Design review: a two-helix minibinder against SCY1-like protein 2

Target, SCY1-like protein 2 from an arachnid (possibly one domain of it): MEPAVHALQYLDVIQMKDSTHKSHFYHSLQGTLFSIPKKLWFQHVLPSLKTELQSPEVLAAALQPLLFMIEESTVEEYQNEILPVFRTVFSMPKSVQATVTLLENLDIIMKKTPKSDIKADVLPMLYSAFESTTPQIQCAALQAVTQISDILEEQAVRKMVLPRTKQVFDNNSGVKASNKFHYLRE
Starting minibinder, 66 residues: MSKKEKRKRKIKKKKKKLQKLAPKLAEKLVKILKGEATDEDIEEAFEYYEEMLEIAEEIEELREEN

Computed backbone of the complex, before any changes:
């Protein structure tokens, strides 16, 4: 049986599979998507993924085929077909891995997402990541700044990046970094 | 050109400079967090940070002028 047909049949019963089997399937799906016509991405694959994207346990793995489809779609295809399914992910509770995955792919997301959705949903997720105490999220949030700095407003740089910088210096440099701070103005 | 328009131009130039410095600082901070930063990387991070703090202060001062 063709790999594309197998993948589509699996998606028809995806809700009956446990999280481990779903995760293995989602990691393999990216390679199979090359063989599936884009019409079926929007008519079959995305509707099946919609419920999975609302499950925190499998979200990180389900993001992989979704991000592949986003990258391979035109801006029009993304905004009309993918974004309505994807929009809720930004505000829902997410695992560390799902958060890191989204932050690592912000350049792709920002390139195709309307400015109103970026300001309403995407940037708040990034700003929340700067408040995280989780090292992997802290690193991913800073990495994201290197990719999207041209859209960061001065207020965001001043209120988030600079305070985070002070925390990094205080936490990672001990006596040496503290001795290098010369705040005559405070 | 009016004083207000000259002030807005200064603010815009300083905002653009912050946008250029932010990714440079962030890159150094990632190295520090990963334990991969050299002493030179740490020193450059301090310099970027201090420069950005000064620019942020200058923007606020310009916004408070009449």
């Amino acid at each position: 049986m063709e790999p594309a047909v197998h993948a589509l049949q699996y998606l028809d019963v995806i809700q009956m599979k446990d999280s481990t089997h779903k995760s293995h399937f989602y990691h393999s799906l990216q390679g199979t998507l090359f063989s599936i016509p884009k019409k079926l991405w929007f008519q079959h694959v995305l509707p099946s993924l919609k419920t999975e994207l609302q499950s925190p346990e499998v979200l990180a793995a389900a993001l992989q085929p979704l991000l592949f489809m986003i990258e391979e779609s035109t801006v029009e295809e993304y905004q009309n077909e993918i974004l309505p399914v994807f929009r809720t992910v930004f505000s829902m509770p997410k695992s560390v891995q799902a958060t890191v995955t989204l932050l690592e792919n912000l350049d792709i997301i920002m390139k195709k997402t309307p400015k109103s959705d970026i300001k309403a949903d995407v940037l708040p997720m990034l700003y929340s990541a700067f408040e995280s105490t989780t090292p992997q999220i802290q690193c991913a949030a800073l990495q994201a700044v290197t990719q999207i700095s041209d859209i960061l407003e001065e207020q965001a740089v001043r209120k988030m990046v600079l305070p985070r910088t002070k925390q990094v210096f205080d936490n990672n440099s001990g006596v040496k970094a503290s001795n290098k701070f010369h705040y005559l103005r405070e | 050109m009016s004083k207000k328009e000259k002030r807005k131009r200064k603010i815009k130039k300083k905002k653009k400079k912050l946008q250029k410095l932010a990714p440079k600082l962030a890159e150094k901070l990632v190295k520090i967090l990963k334990g991969e930063a050299t002493d030179e990387d740490i020193e450059e991070a301090f310099e970027y940070y201090e420069e950005m703090l000064e620019i942020a202060e200058e923007i606020e001062e310009l916004r408070e002028e009449n």

What is described here as an effect on binding is a prediction from computed structures, not a laboratory measurement. The same holds for every contact.

The site on the target is a greasy strip with a charged border. Target residues C139, L142, V145, V157, V161, L162, T165 and F169 supply most of the strip. Around it lie the target's D150, E154, R158, K180 and R185, and the exposed backbone of the loop at D150 to L152. The binder laid two helices across this surface. In helix 1, binder residues A22, L25, A26, L29, V30 and L33 faced the strip, while K15 and Q19 reached the acidic end near E154 and D150. In helix 2, binder residues F46, Y49 and M52 covered F169 and L162, and E60 and R63 met R158 and E154. Each mutant below was compared with the parent sequence, meaning the best design up to that point.

The first mutant was L33W, in helix 1 of the binder. L33 sat against the target's C139 and V168. The mutant scored below the parent sequence, so L33 stayed. W33 kept both neighbors and added P135, but elsewhere binder Q19 lost its hydrogen bond to the backbone of D150, and A26 came away from L142. The likely reason is size: tryptophan is much bulkier than leucine, and the extra contact at P135 may have cost contacts nearby.

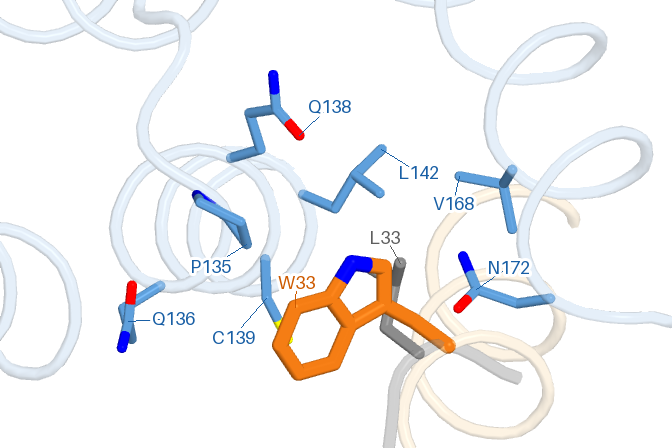
Close-up of L33W with target residues P135, Q136, Q138, C139, L142, V168 and N172; the old side chain is gray, the new one orange and the target blue. Each close-up shows one of several predicted models, with close polar atoms joined by dashes; the text counts only contacts that most of the models share.

The next mutant was F46Y, in helix 2. F46 lay against the target's F169, K180 and F181. The mutant scored level with the parent sequence and was not carried forward. Y46 held on to F169 but lost K180 and F181. Tyrosine is still a large aromatic residue, which probably explains why the aromatic contact with F169 survived and little changed overall.

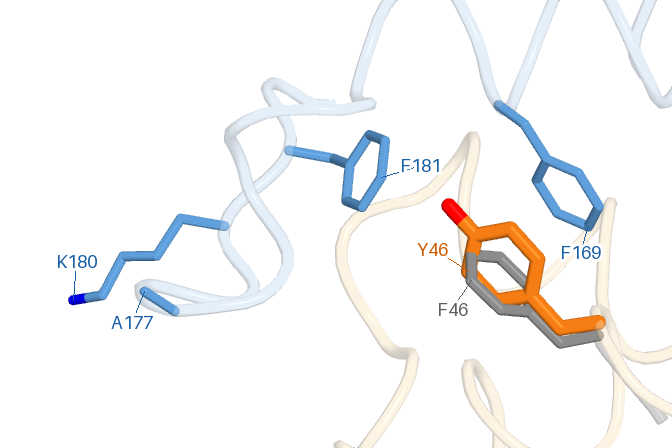
Close-up of F46Y with target residues F169, A177, K180 and F181.

K15L/Q19W changed two helix 1 residues at the acidic end of the site. K15 rested against the target's E154, and the side chain of Q19 hydrogen-bonded to the backbone of D150 and L152. The pair scored far below the parent sequence, which was left unchanged. L15 still lay against E154 but without a positive charge to offer it, and W19 gave up the loop for E154. The likely trouble is polarity, with two greasy side chains now facing an acidic residue. The pair doesn't show which mutation did more harm.

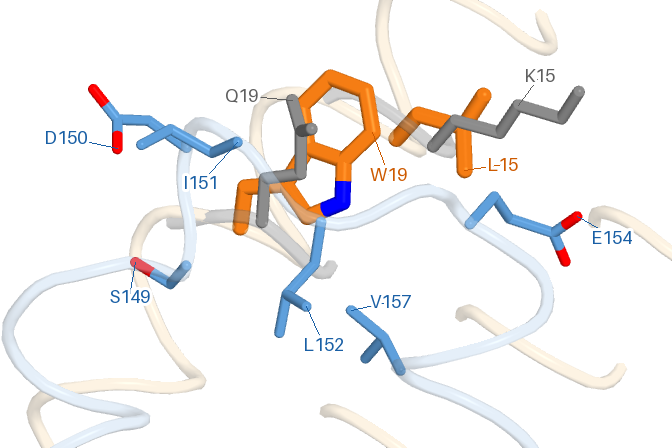
Close-up of K15L/Q19W with target residues S149, D150, I151, L152, E154 and V157.

A56V/E60D changed two neighbors near the end of helix 2. A56 touched the target's R158. E60 formed a salt bridge with R158 but also sat close to E154, another acid. This mutant scored above the parent sequence and replaced it. V56 stayed against R158, and the binder's backbone at that position now hydrogen-bonded to R158. D60 kept the salt bridge and was no longer crowded against E154. Relief of that repulsion between two negative charges is a plausible reason, though the two mutations were not tested apart.

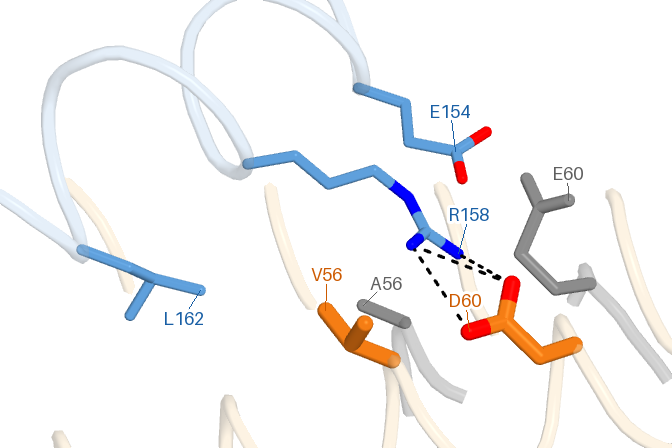
Close-up of A56V/E60D with target residues E154, R158 and L162.

A22I/F46I, made on that new parent sequence, altered one residue in each helix. A22 only grazed the target's V145, L152 and V157, while F46 lay on F169, A177 and K180. The mutant scored above its parent, and both mutations were carried forward. I22 settled firmly against V145, S149 and V157, and I46 touched F169, K180 and F181. The larger, greasy side chain at position 22 probably suited the valines around it better than alanine's single methyl group. How much I46 contributed can't be separated from this.

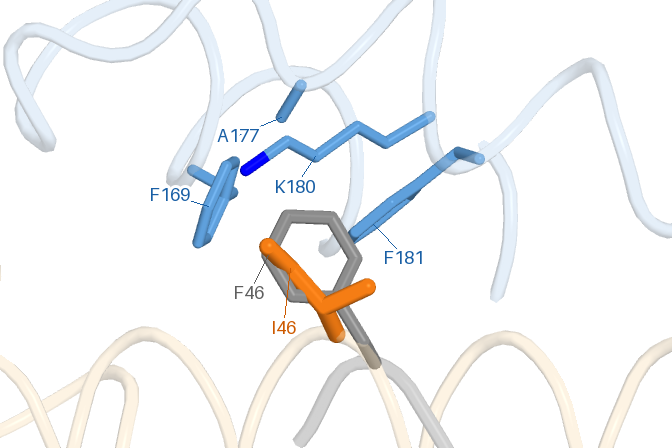
Close-up of F46I, from the mutant A22I/F46I, with target residues F169, A177, K180 and F181.

I42T, in helix 2, came next. I42 rested against the target's F169. The mutant scored below the parent sequence, which kept its isoleucine. T42 made no lasting contact with the target. Threonine is smaller and more polar than isoleucine, so it probably had less to offer the aromatic face of F169.

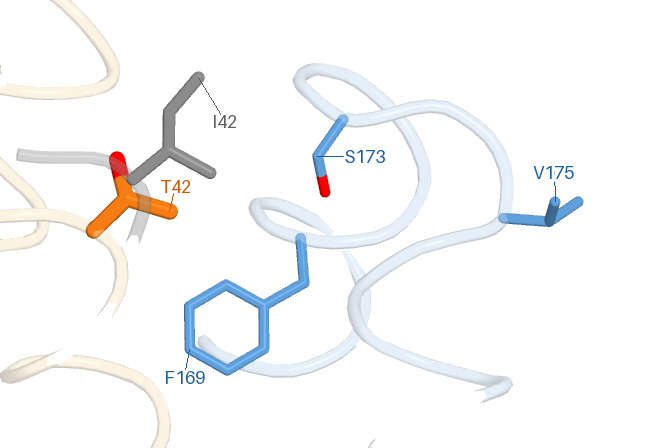
Close-up of I42T with target residues F169, S173 and V175.

E27K reversed a charge in helix 1. E27 had no lasting contact with the target. The mutant scored below the parent sequence and was set aside. K27 did no more than brush the target's T146, and no other contact changed. The contacts therefore don't explain the drop.

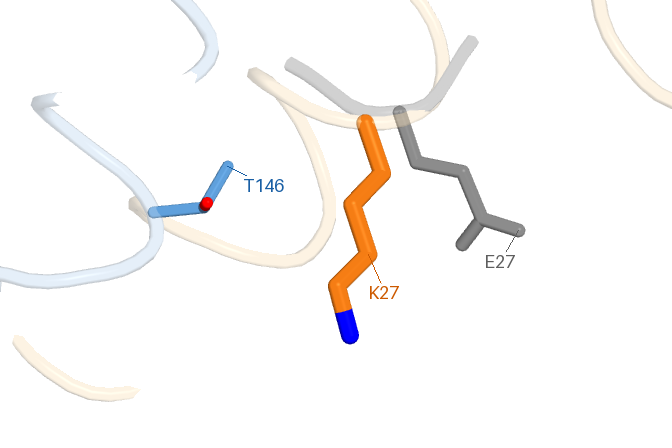
Close-up of E27K with target residue T146.

Q19E/P23N returned to the loop side of helix 1. Q19 hydrogen-bonded to the backbone of the target's D150 and L152, and P23 lay against T146 and S149. The result was level with the parent sequence, so neither mutation was kept. E19 lost both hydrogen bonds but remained against S149 and D150, while N23 kept T146 and gained a hydrogen bond to S149. That new bond may have offset part of the loss. The result also suggests that losing the hydrogen bonds of Q19 need not be ruinous, so the poor showing of K15L/Q19W needs more than that to explain it.

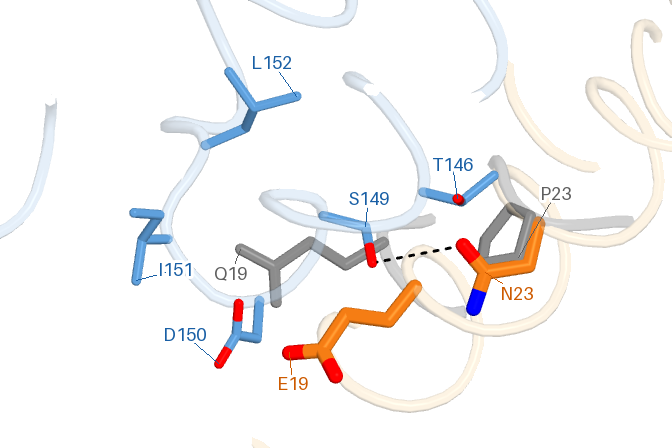
Close-up of Q19E/P23N with target residues T146, S149, D150, I151 and L152.

K34H sat at the end of helix 1, where K34 had only a marginal contact with the target's C139. It scored level with the parent sequence, and the lysine stayed. H34 grazed C139 in just the same way. In helix 2, Y49 picked up the target's L184 as E50 let it go. With so little contact at position 34 before or after, a small effect is what one would expect.

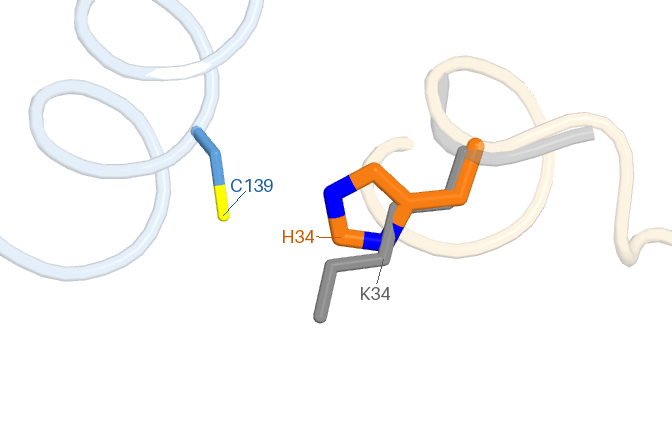
Close-up of K34H with target residue C139.

L33Q/K34F changed the same end of helix 1. In this parent, L33 nestled among the target's Q138, C139, L142 and N172, and K34 skimmed C139. The pair scored below the parent sequence and was dropped. Q33 made hydrogen bonds to Q138 and R164 but gave up its contacts with C139 and L142, while F34 now pressed on C139. A polar side chain in a greasy spot is the likely weakness, although F34 may have played a part.

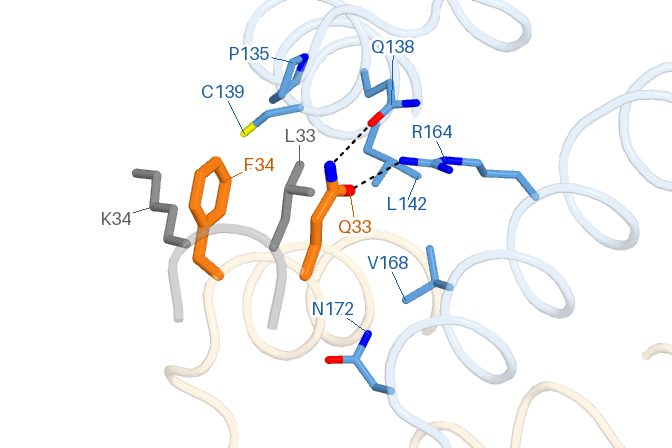
Close-up of L33Q/K34F with target residues P135, Q138, C139, L142, R164, V168 and N172.

P23G took the side chain away at position 23 of helix 1, where P23 touched the target's T146 and S149. The mutant scored above the parent sequence and became the new one. G23 itself only skimmed T146 and S149, so its own contacts don't account for the gain. Its neighbors did better: I22 reached V161 and L162, and A26 met V145. Perhaps the smaller residue left them room to come closer.

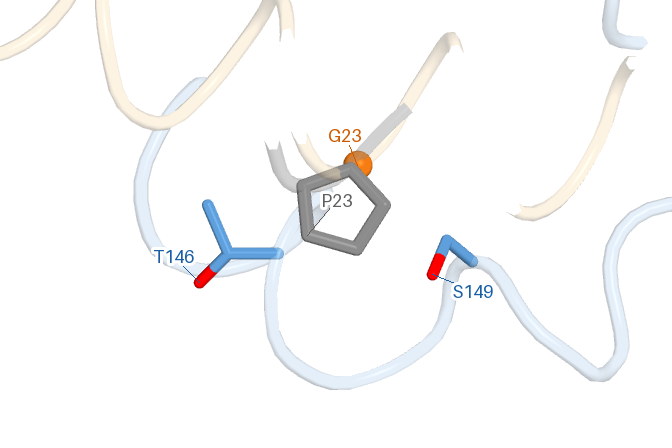
Close-up of P23G with target residues T146 and S149.

E57Y was a helix 2 mutation made on the glycine parent. E57 formed a salt bridge with the target's K180. The mutant scored level with the parent sequence, which kept its glutamate. Y57 lost the salt bridge and lay against R185 instead, while binder D39 lost its own salt bridge with R185. The broad contact made by tyrosine may have made up for the lost charge pairs.

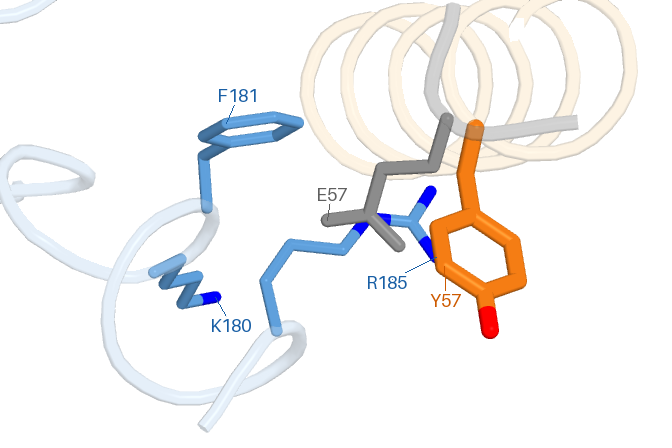
Close-up of E57Y with target residues K180, F181 and R185.

I42V/E50Q combined two helix 2 mutations. I42 touched the target's F169, and E50 lay on F181 while hydrogen-bonding to the backbone of H182. This mutant, too, scored level with the parent sequence and was not adopted. V42 stayed on F169, as one might expect of a slightly smaller side chain that is just as greasy. Q50 moved to L184 and lost the hydrogen bond, with no visible penalty for the pair.

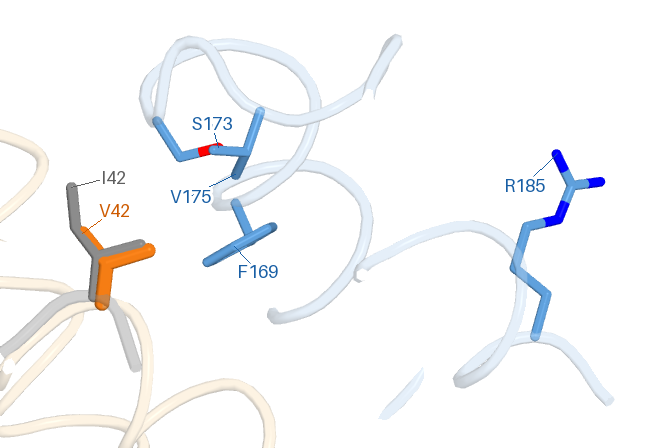
Close-up of I42V, from the mutant I42V/E50Q, with target residues F169, S173, V175 and R185.

K15P/E57M removed a charged side chain from each helix. K15 formed a salt bridge with the target's E154, and E57 formed one with K180. The pair scored below the parent sequence, which stood. P15 still touched E154 but had no charge to pair with it, and M57 found no lasting partner. Binder L25 and A26 also lost contacts with T165 and L142. The loss of charge pairing is the likely reason. Since E57Y had held level without its salt bridge, position 15 is a reasonable suspect, but this pair can't prove it.

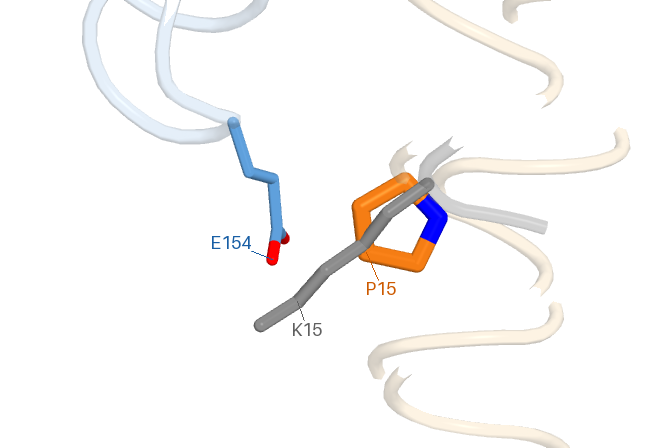
Close-up of K15P, from the mutant K15P/E57M, with target residue E154.

I42T was then made again, this time on the glycine parent, where I42 once more lay on the target's F169. It now scored level with the parent sequence, and the isoleucine remained. Here T42 kept its contact with F169, which it had lacked in the earlier background. That contact may be why the same mutation cost less, even though D39 and E50 each lost a polar contact.

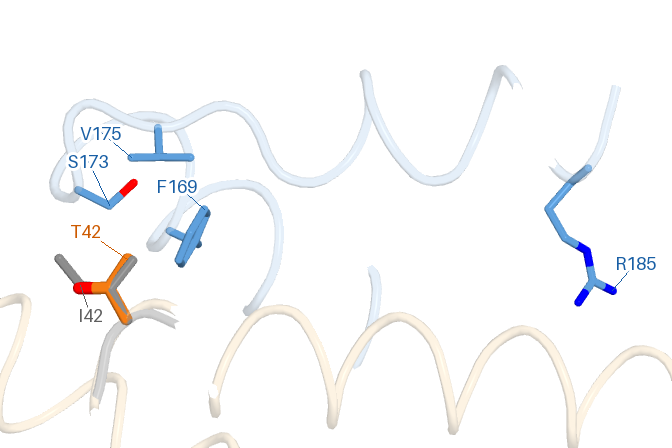
Close-up of I42T on the later parent sequence, with target residues F169, S173, V175 and R185.

Y49Q/M52S made the middle of helix 2 more polar. Y49 lay across the target's L162, K166 and Y183, and M52 sat on L162. The mutant scored level with the parent sequence, and neither mutation was carried forward. Q49 made only slight contact with K166 and F169, and S52 kept L162. Several polar contacts were lost elsewhere, including the salt bridge between K15 and E154. The contacts don't explain why so much loss left the result unmoved.

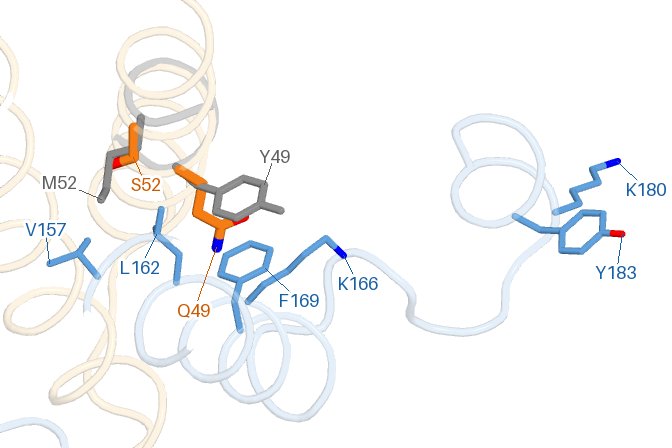
Close-up of Y49Q/M52S with target residues V157, L162, K166, F169, K180 and Y183.

I22Y/I42W placed an aromatic residue in each helix. I22 was surrounded by the target's V145, V157, V161 and L162, and I42 lay on F169. The mutant scored far below the parent sequence, which was retained. Y22 left V157 and L162 for S149 and L152, while W42 kept F169 and added N172 and S173. Excess bulk is the likely reason, since contacts were gained as well as lost. Which residue did the damage remains unknown.

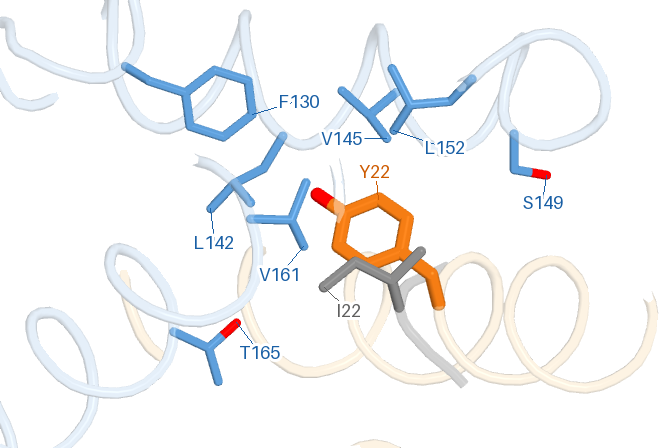
Close-up of I22Y, from the mutant I22Y/I42W, with target residues F130, L142, V145, S149, L152, V161 and T165.

The best design was therefore the glycine parent, which carried A22I, P23G, F46I, A56V and E60D. It scored far above the starting minibinder, and its modelled interface was a confident one.

Best design: MSKKEKRKRKIKKKKKKLQKLIGKLAEKLVKILKGEATDEDIEEAIEYYEEMLEIVEEIDELREEN

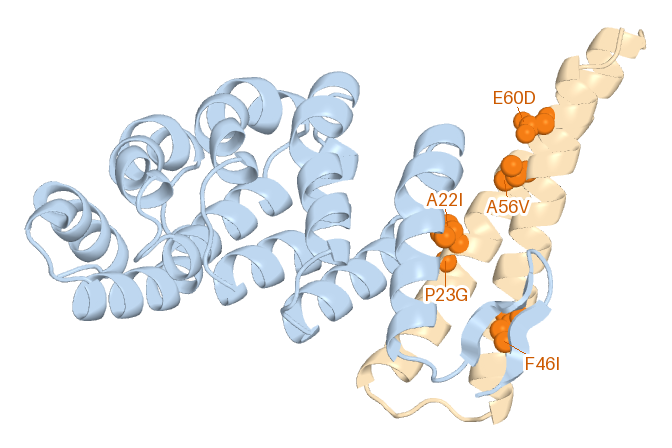
The whole final complex, with the target in pale blue, the binder in pale orange and the side chains that differ from the start shown as orange spheres.

For this target, the predictions favor a greasy core made by helix 1. Position 22 carried much of it, and a mid-sized aliphatic residue such as isoleucine suited the pocket formed by the target's V145, V157, V161 and L162. Tyrosine there belonged to a pair that did very poorly. Position 23 favored a small residue, with glycine the clearest single gain. Position 33 favored leucine: tryptophan alone did worse, as did glutamine alongside K34F. L25, A26 and L29 also lined the core, but they were never varied.

At the acidic end, the predictions favor a lysine at 15 to face the target's E154, and a polar residue at 19 beside the D150 loop. Both replacements of K15 lowered the result, but each had a partner mutation. At 19, glutamate was tolerated alongside P23N, while tryptophan was part of a very poor pair. An aspartate at 60 to hold R158, with valine at 56, was favored as a pair. Glutamate at 27 was better than lysine, for no visible reason.

On helix 2, position 42 favored an aliphatic residue against F169. Valine was tolerated in a pair, threonine gave mixed results, and tryptophan came in a pair that failed badly. Position 46 accepted phenylalanine or tyrosine, and isoleucine was part of an improved pair. Positions 34, 49, 50, 52 and 57 looked more forgiving, at least for some of the changes tried. What the predictions advise against is oversized aromatic residues in the core, polar groups at position 33, and greasy side chains in place of those that face the target's acids.